# Fitting an antibody to a DUF192 protein

How does an antibody grip a surface where charged side chains lie among oily ones? Burying a nonpolar group releases ordered water, while burying a charge carries a cost that a suitable partner must repay. This site, on a DUF192 domain-containing protein from Alphaproteobacteria, mixes both kinds of chemistry across loops and a helix.

Target sequence: MEERDVTVVTDDGEQHRFTVEVASTPEQQRRGMMFRESLAPDRGMIFIYEEERVASFWMRNTYIPLDMIFVRADGTIARIAENTIPLSETPYSSLEPVTIVFEIAGGRAAELGIEEGDRLVL

Starting antibody Fv: VH: EVQLVESGAEVKKPGSSVKVSCKASGGTFSKMTITWVRQAPGQGLEWVGGFIILLGVANYAQKFQGRVTITADESTSTAYMELTSLTSEDTAVYYCARLRYEDDELKIPWGQGTLVTVSS VL: DIQLTQSPSSLSASVGDRVTITCQASQDVGADVNWYQQKPGKAPNLLIYDASILQTGVPSRFRGSGSGTDFTFTISSLQPEDIATYYCQQIYNLVMTFGQGTRLEIK

Here is the predicted structure of the unmutated complex.
């Protein structure tokens, strides 16, 4: 899977860098983080849509908790689903149109003070 | 590099219990997902149950619910499958396997199998 | 629970033949179907995952396809060492479901 660096810039100007896997194919997006045993604190995955949409993600076959960060077309964080429950099929929705879903280790957003309104820079 | 080594063959009487071990080498045992599959002679593969060690979550096939317990001992890096109230229909080879996605590939290493024979 | 129905249950073919095995899921499983080869006295060996992705080291004569409920496993040119029983499998939140198997023999 292709990798790239991304940065979250908080309201107060702090920068948090991650090396992410890019889920670009339908198969990669369906698989996501399924069957992963761990996710390092500076690692993650991004799902990029060509057109904005309300994203709906679940934890089927996913054994590790995640923070799901939903990002608008303008790069601002619309919503964060923190510490998603492993194996849960209850969907986590962006609730509004987004172009990126950014997944990191569960609890990591809170640890770094990443909040709605912060920016994801590709 | 992750290897799963199972305990030796066992002969059991109806009504007794069996506990099959699966020792993992390599990797971090506390993060493993271990699953158990059996195969009766001349028959297909049948899932018995699995255990996500990181979460402390086990799940069992409905057929075995109430008769099977899957556990893990982190100090010895060993998973166990215990099946009670044995009948001749439980005669099978019992495999453990590890389920994980790593390095852009789904990997499922299997143990060598443990023959359990139930006869009167 | 998800059920997998494999067809046929057995077949005989000649070396060089194209072999086709199908697997039907009782509900939509996306592409979450795996294929195993099992030789007598041995543990199953994963050949294909996510319906179509070959494990590293699996010969290119093996192929998988399908999505949703209908899946196909194909050997493009049967070799003597391909005598085995083949299983489709699905994983759903730790639960593994296997097809009943297809025993493949050489004529």
């Amino acid at each position: 899977m292709e990798e790239r660096d991304v940065t979250v810039v908080t309201d107060d100007g702090e920068q948090h860098r991650f090396t992410v896997e890019v889920a670009s194919t339908p198969e990669q997006q369906r698989r996501g983080m399924m069957f992963r045993e761990s996710l390092a604190p500076d690692r993650g995955m991004i799902f990029i849509y060509e057109e904005e949409r309300v994203a709906s993600f679940w934890m089927r076959n996913t054994y590790i908790p995640l923070d799901m960060i939903f990002v608008r077309a303008d790069g601002t964080i619309a919503r964060i689903a923190e510490n998603t429950i492993p194996l849960s099929e209850t969907p986590y929705s962006s609730l509004e149109p987004v172009t990126i879903v950014f997944e990191i280790a569960g609890g990591r957003a809170a640890e770094l003070g990443i909040e709605e309104g912060d920016r994801l820079v590709l | 590099e992750v290897q799963l080594v199972e305990s030796g063959a066992e002969v059991k009487k109806p009504g007794s219990s069996v506990k099959v071990s699966c020792k993992a080498s390599g990797g971090t045992f506390s993060k493993m997902t271990i699953t158990w599959v059996r195969q009766a002679p001349g028959q297909g593969l049948e899932w018995v149950g699995g255990f996500i060690i990181l979460l402390g979550v086990a799940n069992y096939a409905q057929k075995f619910q109430g008769r099977v317990t899957i556990t893990a001992d982190e100090s010895t890096s060993t998973a166990y499958m215990e099946l009670t109230s044995l009948t001749s229909e439980d005669t099978a080879v019992y495999y453990c396997a590890r389920l994980r996605y790593e390095d852009d590939e789904l990997k499922i290493p299997w143990g060598q199998g443990t023959l359990v024979t139930v006869s009167s | 629970d998800i059920q997998l129905t494999q067809s046929p249950s057995s077949l005989s073919a000649s070396v060089g033949d194209r072999v086709t095995i199908t697997c039907q899921a009782s509900q939509d499983v996306g592409a979450d179907v795996n294929w195993y080869q099992q030789k007598p006295g041995k543990a199953p060996n994963l050949l294909i995952y996510d319906a179509s992705i070959l494990q590293t080291g699996v010969p290119s004569r093996f192929r998988g396809s399908g999505s949703g409920t209908d899946f196909t496993f194909t050997i493009s040119s049967l070799q003597p060492e391909d005598i085995a029983t083949y299983y489709c499998q699905q994983i759903y939140n730790l639960v593994m479901t296997f097809g009943q198997g297809t025993r493949l023999e050489i004529k």

All structures and outcomes here are model predictions, and none was measured experimentally.

Antibody residues are marked HC (heavy chain) or LC (light chain) and numbered sequentially along each chain, rather than by an antibody scheme. Unmarked residues belong to the target. Each candidate is built from, and compared with, the current lead, which at first is the starting antibody.

## HC Thr33→Ile / HC Arg100→Met

What follows from making CDR-H1 and CDR-H3 more hydrophobic? Predicted affinity is essentially unchanged, and the current lead stays. HC Ile33 rests against the target's Tyr63, as threonine did. HC Arg100 lay against Glu37 without a salt bridge, whereas methionine only grazes Glu37 and Phe35. The arginine's charge therefore seems dispensable.

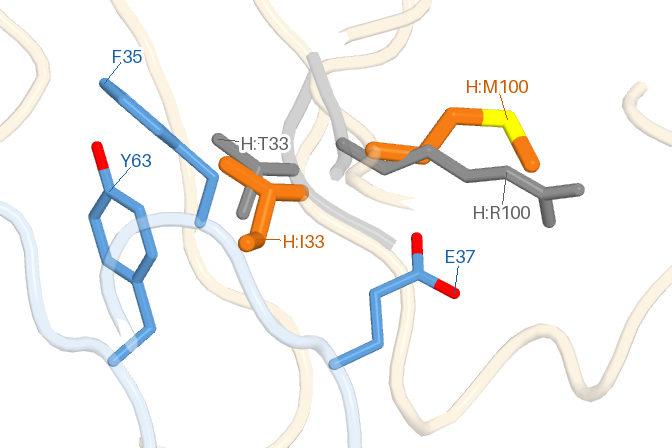
HC Thr33→Ile / HC Arg100→Met near Phe35, Glu37 and Tyr63, with old side chains gray, new ones orange and target residues blue. Throughout, dashed lines are the polar contacts of just the one model drawn; some don't hold up in repeat predictions, and the text doesn't count them.

## HC Lys31→Gly / HC Leu54→Ile

Does it matter if CDR-H1 loses a lysine and a CDR-H2 leucine changes shape? The pair is predicted to be tolerated, without displacing the current lead. HC Lys31 touched Ser38, while glycine just brushes Glu37. HC Leu54 skimmed Glu37, Tyr63 and Ile64, and isoleucine makes no lasting contact. Neither original side chain appears to contribute much here.

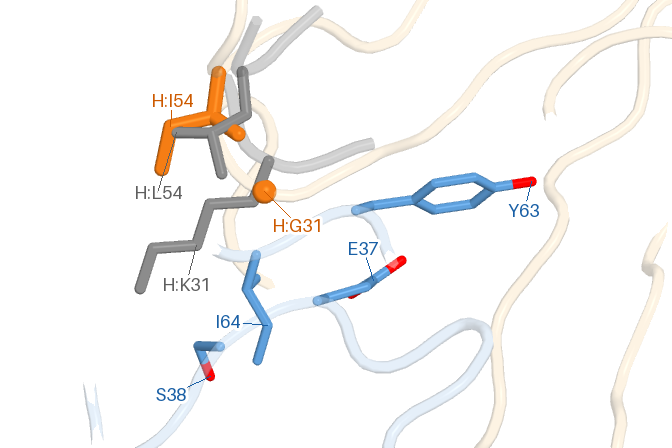
HC Lys31→Gly / HC Leu54→Ile beside the target's Glu37, Ser38, Tyr63 and Ile64.

## HC Thr33→Asp / LC Tyr92→Leu

How does an acid in CDR-H1 fare alongside a leucine in CDR-L3? Predicted affinity falls, and both mutations are dropped. HC Asp33 still meets Tyr63 but brings negative charge near Glu37. LC Tyr92 lay against Arg60 and Glu89 and hydrogen-bonded to the latter, whereas leucine keeps only Arg60. HC Tyr101 also loses its backbone hydrogen bond with Phe35. Repulsion, lost ring contacts or both could be responsible.

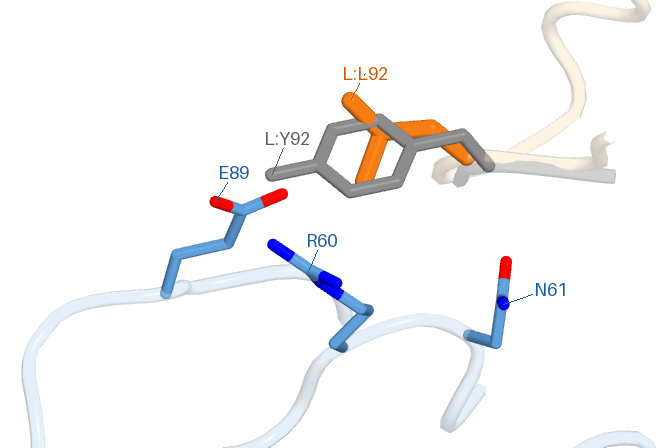
LC Tyr92→Leu with the target's Arg60, Asn61 and Glu89.

## HC Asp103→Gly

What happens when this CDR-H3 side chain is removed? The candidate is expected to be a weaker binder and is set aside. The aspartate had no stable target contact, and glycine scarcely reaches Arg36. HC Asp104 gains a salt bridge to Arg31, but HC Tyr101 loses both its backbone bond with Phe35 and its contact with Arg36, and HC Leu106 leaves Phe35. Glycine's flexibility may let the loop shift unhelpfully in this setting.

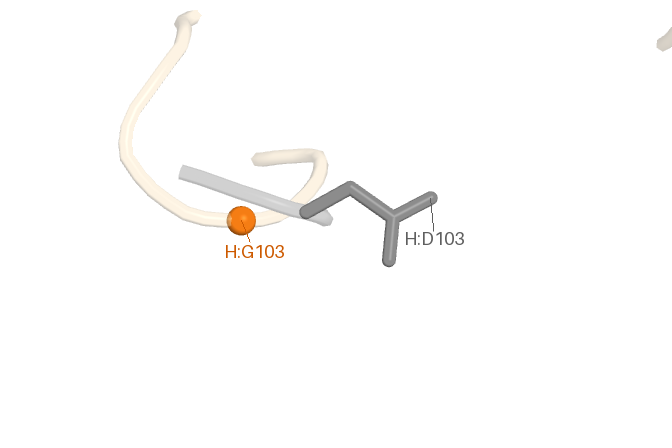
HC Asp103→Gly, with no target residue near enough to draw.

## HC Thr33→Leu / LC Asn93→Leu

Can CDR-H1 and CDR-L3 each take a leucine? The combination is predicted to be severely damaging and is discarded. HC Thr33 had touched Tyr63, and LC Asn93 had hydrogen-bonded to the backbone of Asn61 and Leu87. Leucine's side chain cannot make such bonds. However, the new complex cannot be modelled reliably, so the cause remains uncertain.

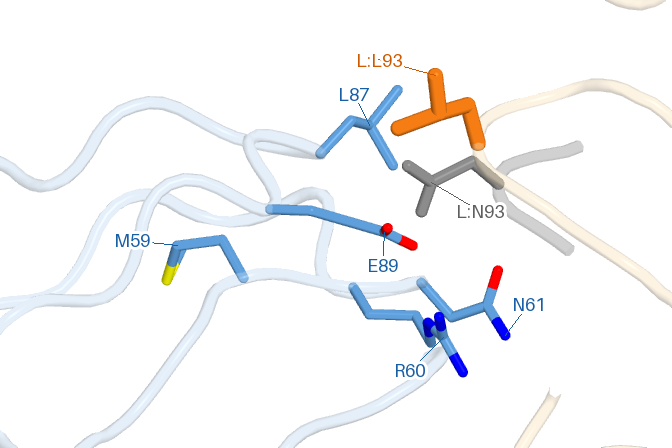
LC Asn93→Leu near the target's Met59, Arg60, Asn61, Leu87 and Glu89.

## LC Tyr92→Trp

What does a larger ring do in CDR-L3? Predicted affinity rises, and this candidate becomes the current lead. Tryptophan retains tyrosine's contacts with Arg60 and Glu89, including the hydrogen bond to Glu89, and also reaches Trp58. The broader ring probably buries more surface, and an electron-rich indole is a natural neighbor for arginine.

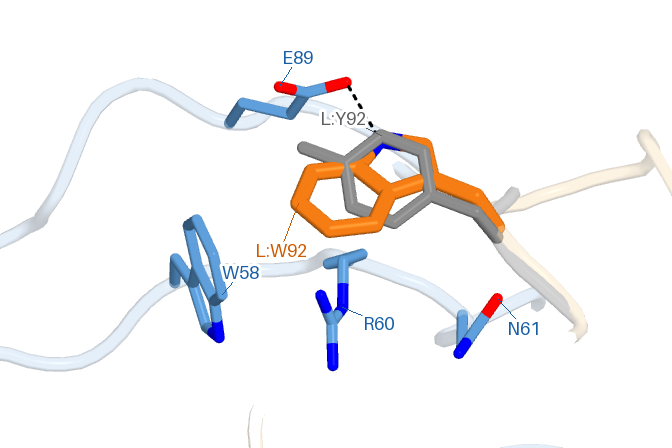
LC Tyr92→Trp among the target's Trp58, Arg60, Asn61 and Glu89.

## HC Ala58→Val / HC Tyr101→Phe

What if CDR-H2 gains a valine while CDR-H3 loses a hydroxyl? The pair is computed to be favorable, and both mutations enter the current lead. HC Phe101 gives up tyrosine's hydrogen bond to Arg31 but still nestles against Arg31, Phe35 and Arg36, keeping the backbone bond with Phe35. HC position 58 has no persistent target contact in either form. The hydroxyl seems unnecessary, although the contacts do not explain the gain.

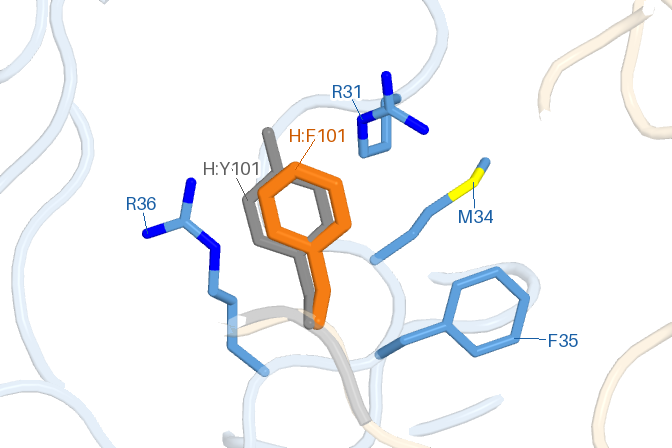
HC Tyr101→Phe beside the target's Arg31, Met34, Phe35 and Arg36.

## LC Tyr49→Arg / LC Ile91→Val / LC Trp92→Leu

How do a framework arginine and smaller CDR-L3 side chains perform together? They are expected to hurt, so none is kept. LC Tyr49 lightly touched Arg31, and its replacement puts a like charge there. LC Val91 preserves isoleucine's contacts with Phe35 and Asn61, but LC Leu92 holds Arg60 while losing Trp58 and Glu89. The salt bridge from LC Asp32 to Arg60 and the backbone bond from HC Phe101 to Phe35 also disappear. Repulsion and the missing ring are both plausible causes.

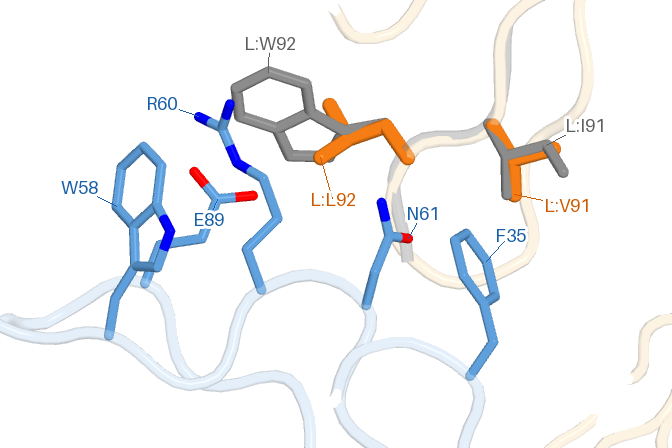
LC Ile91→Val / LC Trp92→Leu with the target's Phe35, Trp58, Arg60, Asn61 and Glu89.

## HC Lys31→Ala / LC Asn93→Ser

What comes of shortening side chains in CDR-H1 and CDR-L3? This candidate is expected to be a stronger binder and takes over as the current lead. HC position 31 remains marginal, near Glu37. LC Ser93 merely grazes Arg60, surrendering asparagine's hydrogen bonds to Asn61, Tyr63 and Leu87. Elsewhere, HC Leu54 settles against Tyr63, HC Val57 meets Leu87, and the LC Trp92 backbone bonds to Arg60, though LC Asp32 loses its salt bridge. The benefit may come from reseating the antibody, with neither mutation creditable alone.

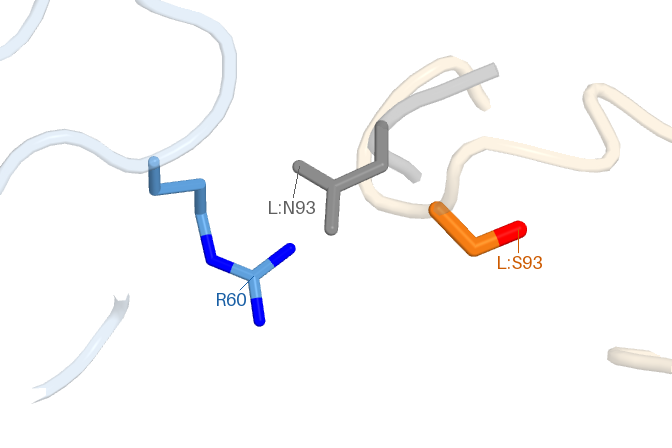
LC Asn93→Ser near the target's Arg60, with the earlier antibody superimposed on the new pose.

## LC Ile91→Pro

How does proline fare at this CDR-L3 position? Predicted affinity falls sharply, and isoleucine stays. The backbone hydrogen bond to Asn61 survives, but the contact with Phe35 is lost. Isoleucine and valine both reach that ring, so proline probably leaves hydrophobic surface uncovered, and it may also constrain the loop.

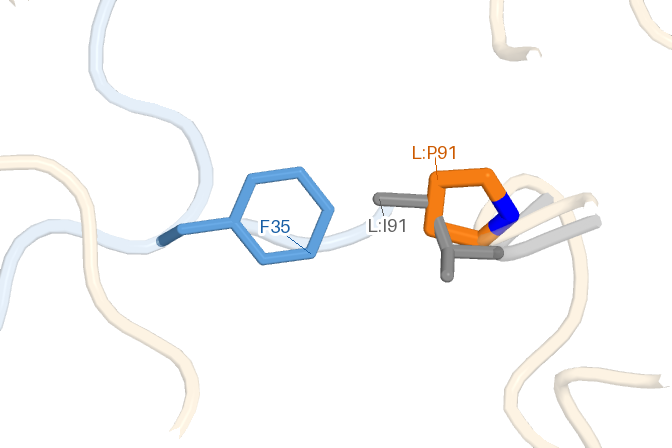
LC Ile91→Pro beside the target's Phe35.

## HC Arg100→Phe / HC Asp103→Gly / LC Gly30→Asp

What results from remodelling CDR-H3 while adding an acid to CDR-L1? The set is predicted to be advantageous, and all of it passes into the current lead. LC Asp30 forms a salt bridge with Arg30 where glycine had no steady contact. HC Phe100 lies against Glu37, as arginine did. The HC Gly103 backbone now bonds to Arg36, and HC Asp104 trades its hydrogen bond with Met1 for one with Gln28.

The new charge pair is an appealing explanation, but it is not isolated. The same glycine was computed to be unfavorable alone, so either its effect depends on context or the other mutations outweigh it.

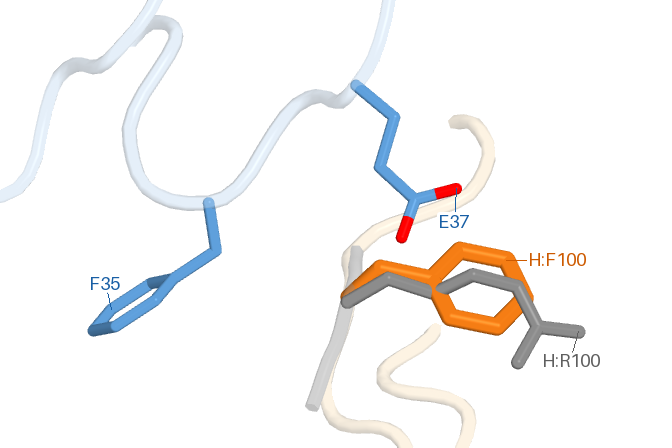
HC Arg100→Phe next to the target's Phe35 and Glu37.

## LC Asp30→Gln / LC Asp50→Gly

What is the effect of removing acids from CDR-L1 and CDR-L2? Predicted affinity holds about level, and the current lead keeps its aspartates. LC Gln30 still touches Arg30, with a hydrogen bond replacing the salt bridge. LC Gly50 loses salt bridges to Arg30 and Arg31 and only skims Glu27. These charge pairs may yield little net benefit once the cost of shedding water is paid.

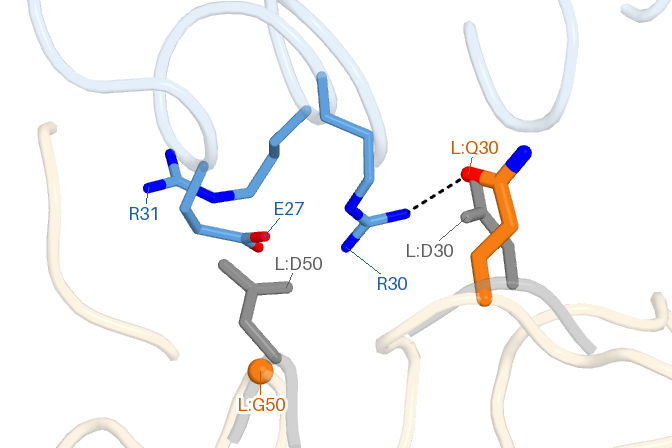
LC Asp30→Gln / LC Asp50→Gly facing the target's Glu27, Arg30 and Arg31.

## LC Ser93→Ala

Does this CDR-L3 hydroxyl matter? Its removal is computed to be highly unfavorable, so serine is retained. Serine hardly touched Arg60, while alanine contacts Leu87 and makes backbone hydrogen bonds to Asn61 and Tyr63. However, LC Trp92 loses Trp58 and its backbone bond to Arg60, and HC Leu54 leaves Tyr63. Serine may support a better overall pose, though the contacts do not fully explain so large a drop.

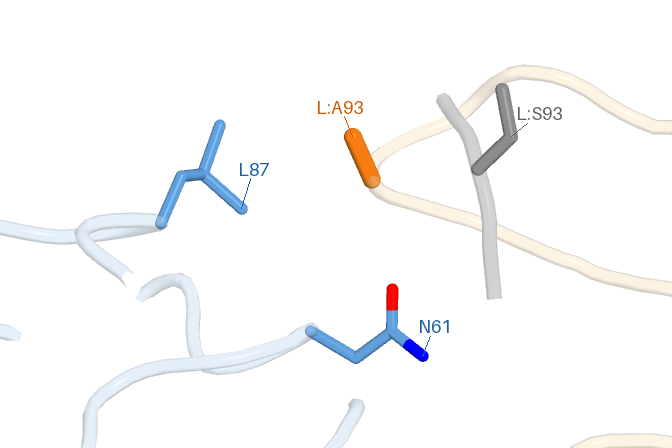
LC Ser93→Ala near the target's Asn61 and Leu87, with the earlier antibody overlaid on the new pose.

## HC Phe101→Asp / LC Trp92→Tyr / LC Ser93→Asn

What if CDR-H3 gains an acid and CDR-L3 returns to its starting sequence? The candidate is expected to be a weaker binder, leaving the current lead in place. HC Asp101 replaces the ring with salt bridges to Arg31 and Arg36 and keeps the backbone bond with Phe35. LC Asn93 recovers its bonds to Asn61 and Leu87, while LC Tyr92 bonds to Glu89 but misses Trp58. HC Gly103 and HC Asp104 lose their hydrogen bonds. The added polar contacts apparently fail to offset the losses.

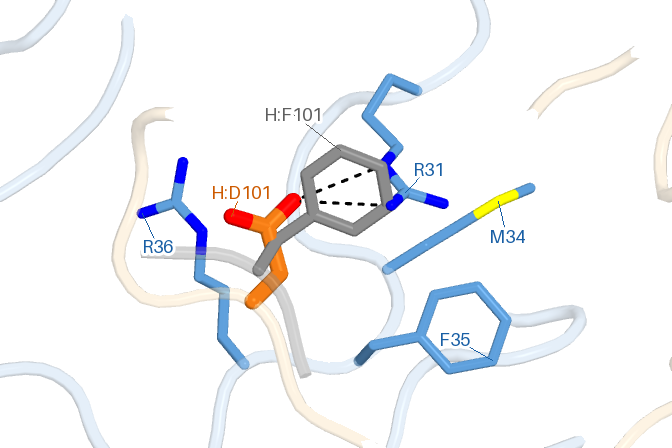
HC Phe101→Asp among the target's Arg31, Met34, Phe35 and Arg36.

## HC Leu99→Val / HC Asp104→Ile

How does CDR-H3 respond to β-branched side chains here? Predicted affinity falls steeply, and neither is adopted. HC Val99 only brushes Phe35, which leucine contacted firmly. HC Ile104 still touches Met1 but cannot hydrogen-bond to Gln28, and HC Phe101 loses its backbone bond with Phe35. Together these changes probably loosen the loop's hold.

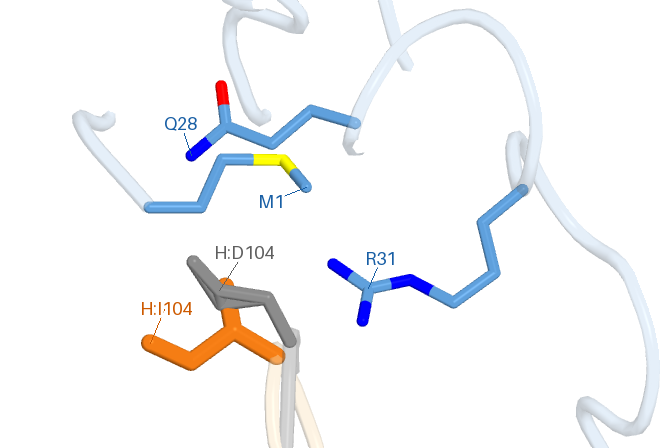
HC Asp104→Ile near the target's Met1, Gln28 and Arg31.

## HC Leu99→Val / HC Gly103→Tyr

What if that valine is paired with a bulky CDR-H3 tyrosine instead? This pair is expected to hurt, and the current lead stands. HC Val99 maintains contact with Phe35 this time. HC Tyr103 loses glycine's backbone bond to Arg36 and makes only glancing contact with Glu21 and Arg36, so its bulk seems to buy little. The milder decline hints that HC Asp104→Ile contributed to the preceding drop, but valine is never tested alone.

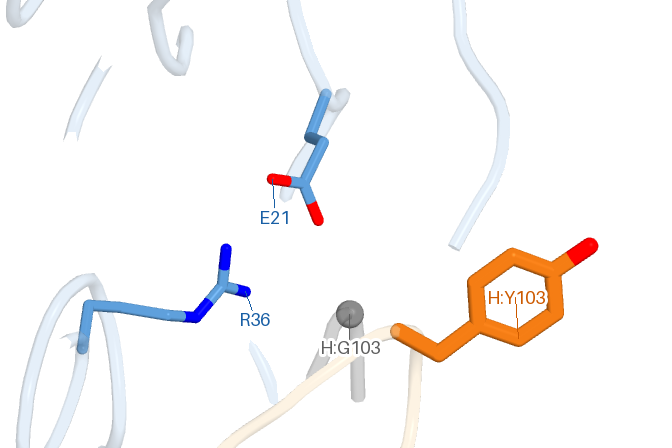
HC Gly103→Tyr beside the target's Glu21 and Arg36.

## The resulting design

The best candidate carries HC Lys31→Ala / Ala58→Val / Arg100→Phe / Tyr101→Phe / Asp103→Gly and LC Gly30→Asp / Tyr92→Trp / Asn93→Ser. Its predicted affinity is far above the starting antibody's, and its interface is modelled with confidence.

Final antibody Fv: VH: EVQLVESGAEVKKPGSSVKVSCKASGGTFSAMTITWVRQAPGQGLEWVGGFIILLGVVNYAQKFQGRVTITADESTSTAYMELTSLTSEDTAVYYCARLFFEGDELKIPWGQGTLVTVSS VL: DIQLTQSPSSLSASVGDRVTITCQASQDVDADVNWYQQKPGKAPNLLIYDASILQTGVPSRFRGSGSGTDFTFTISSLQPEDIATYYCQQIWSLVMTFGQGTRLEIK

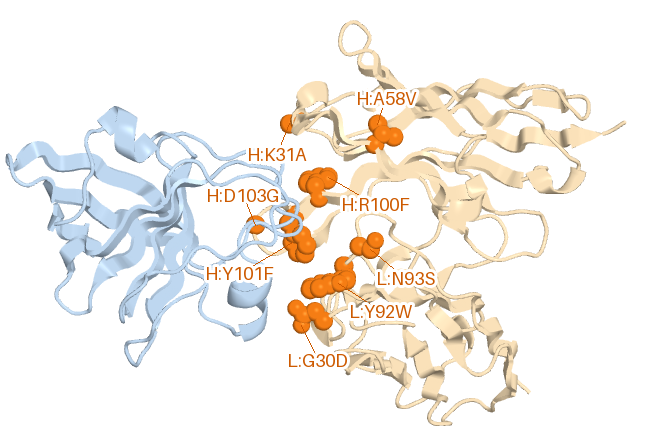
The whole final complex, with the target pale blue, the antibody pale orange and side chains that differ from the start as orange spheres.

## What this target wants

The predictions favor hydrophobic cover for the target's Phe35, supplied by LC Ile91, HC Leu99 and HC Phe101, with the last also bonding backbone to backbone. They favor a broad aromatic at LC position 92, spanning Trp58 and Arg60, next to a small, polar serine at LC position 93. In the final model, aliphatic CDR-H2 residues cover Tyr63, Pro86 and Leu87.

Around this core, HC Arg98 pairs with Glu37, HC Gly103 bonds to Arg36, and HC Asp104 bonds to Gln28. Light-chain acids complement Arg30 and Arg31, although the pair at LC positions 30 and 50 appears replaceable.

The predictions most clearly disfavor proline at LC position 91 and alanine at LC position 93. Evidence from combined mutations also cautions against like charges near Glu37 or Arg31, leucine at LC position 92 or 93, and isoleucine at HC position 104. Overall, they favor well-seated loops and covered aromatic surfaces over simply adding hydrogen bonds or salt bridges.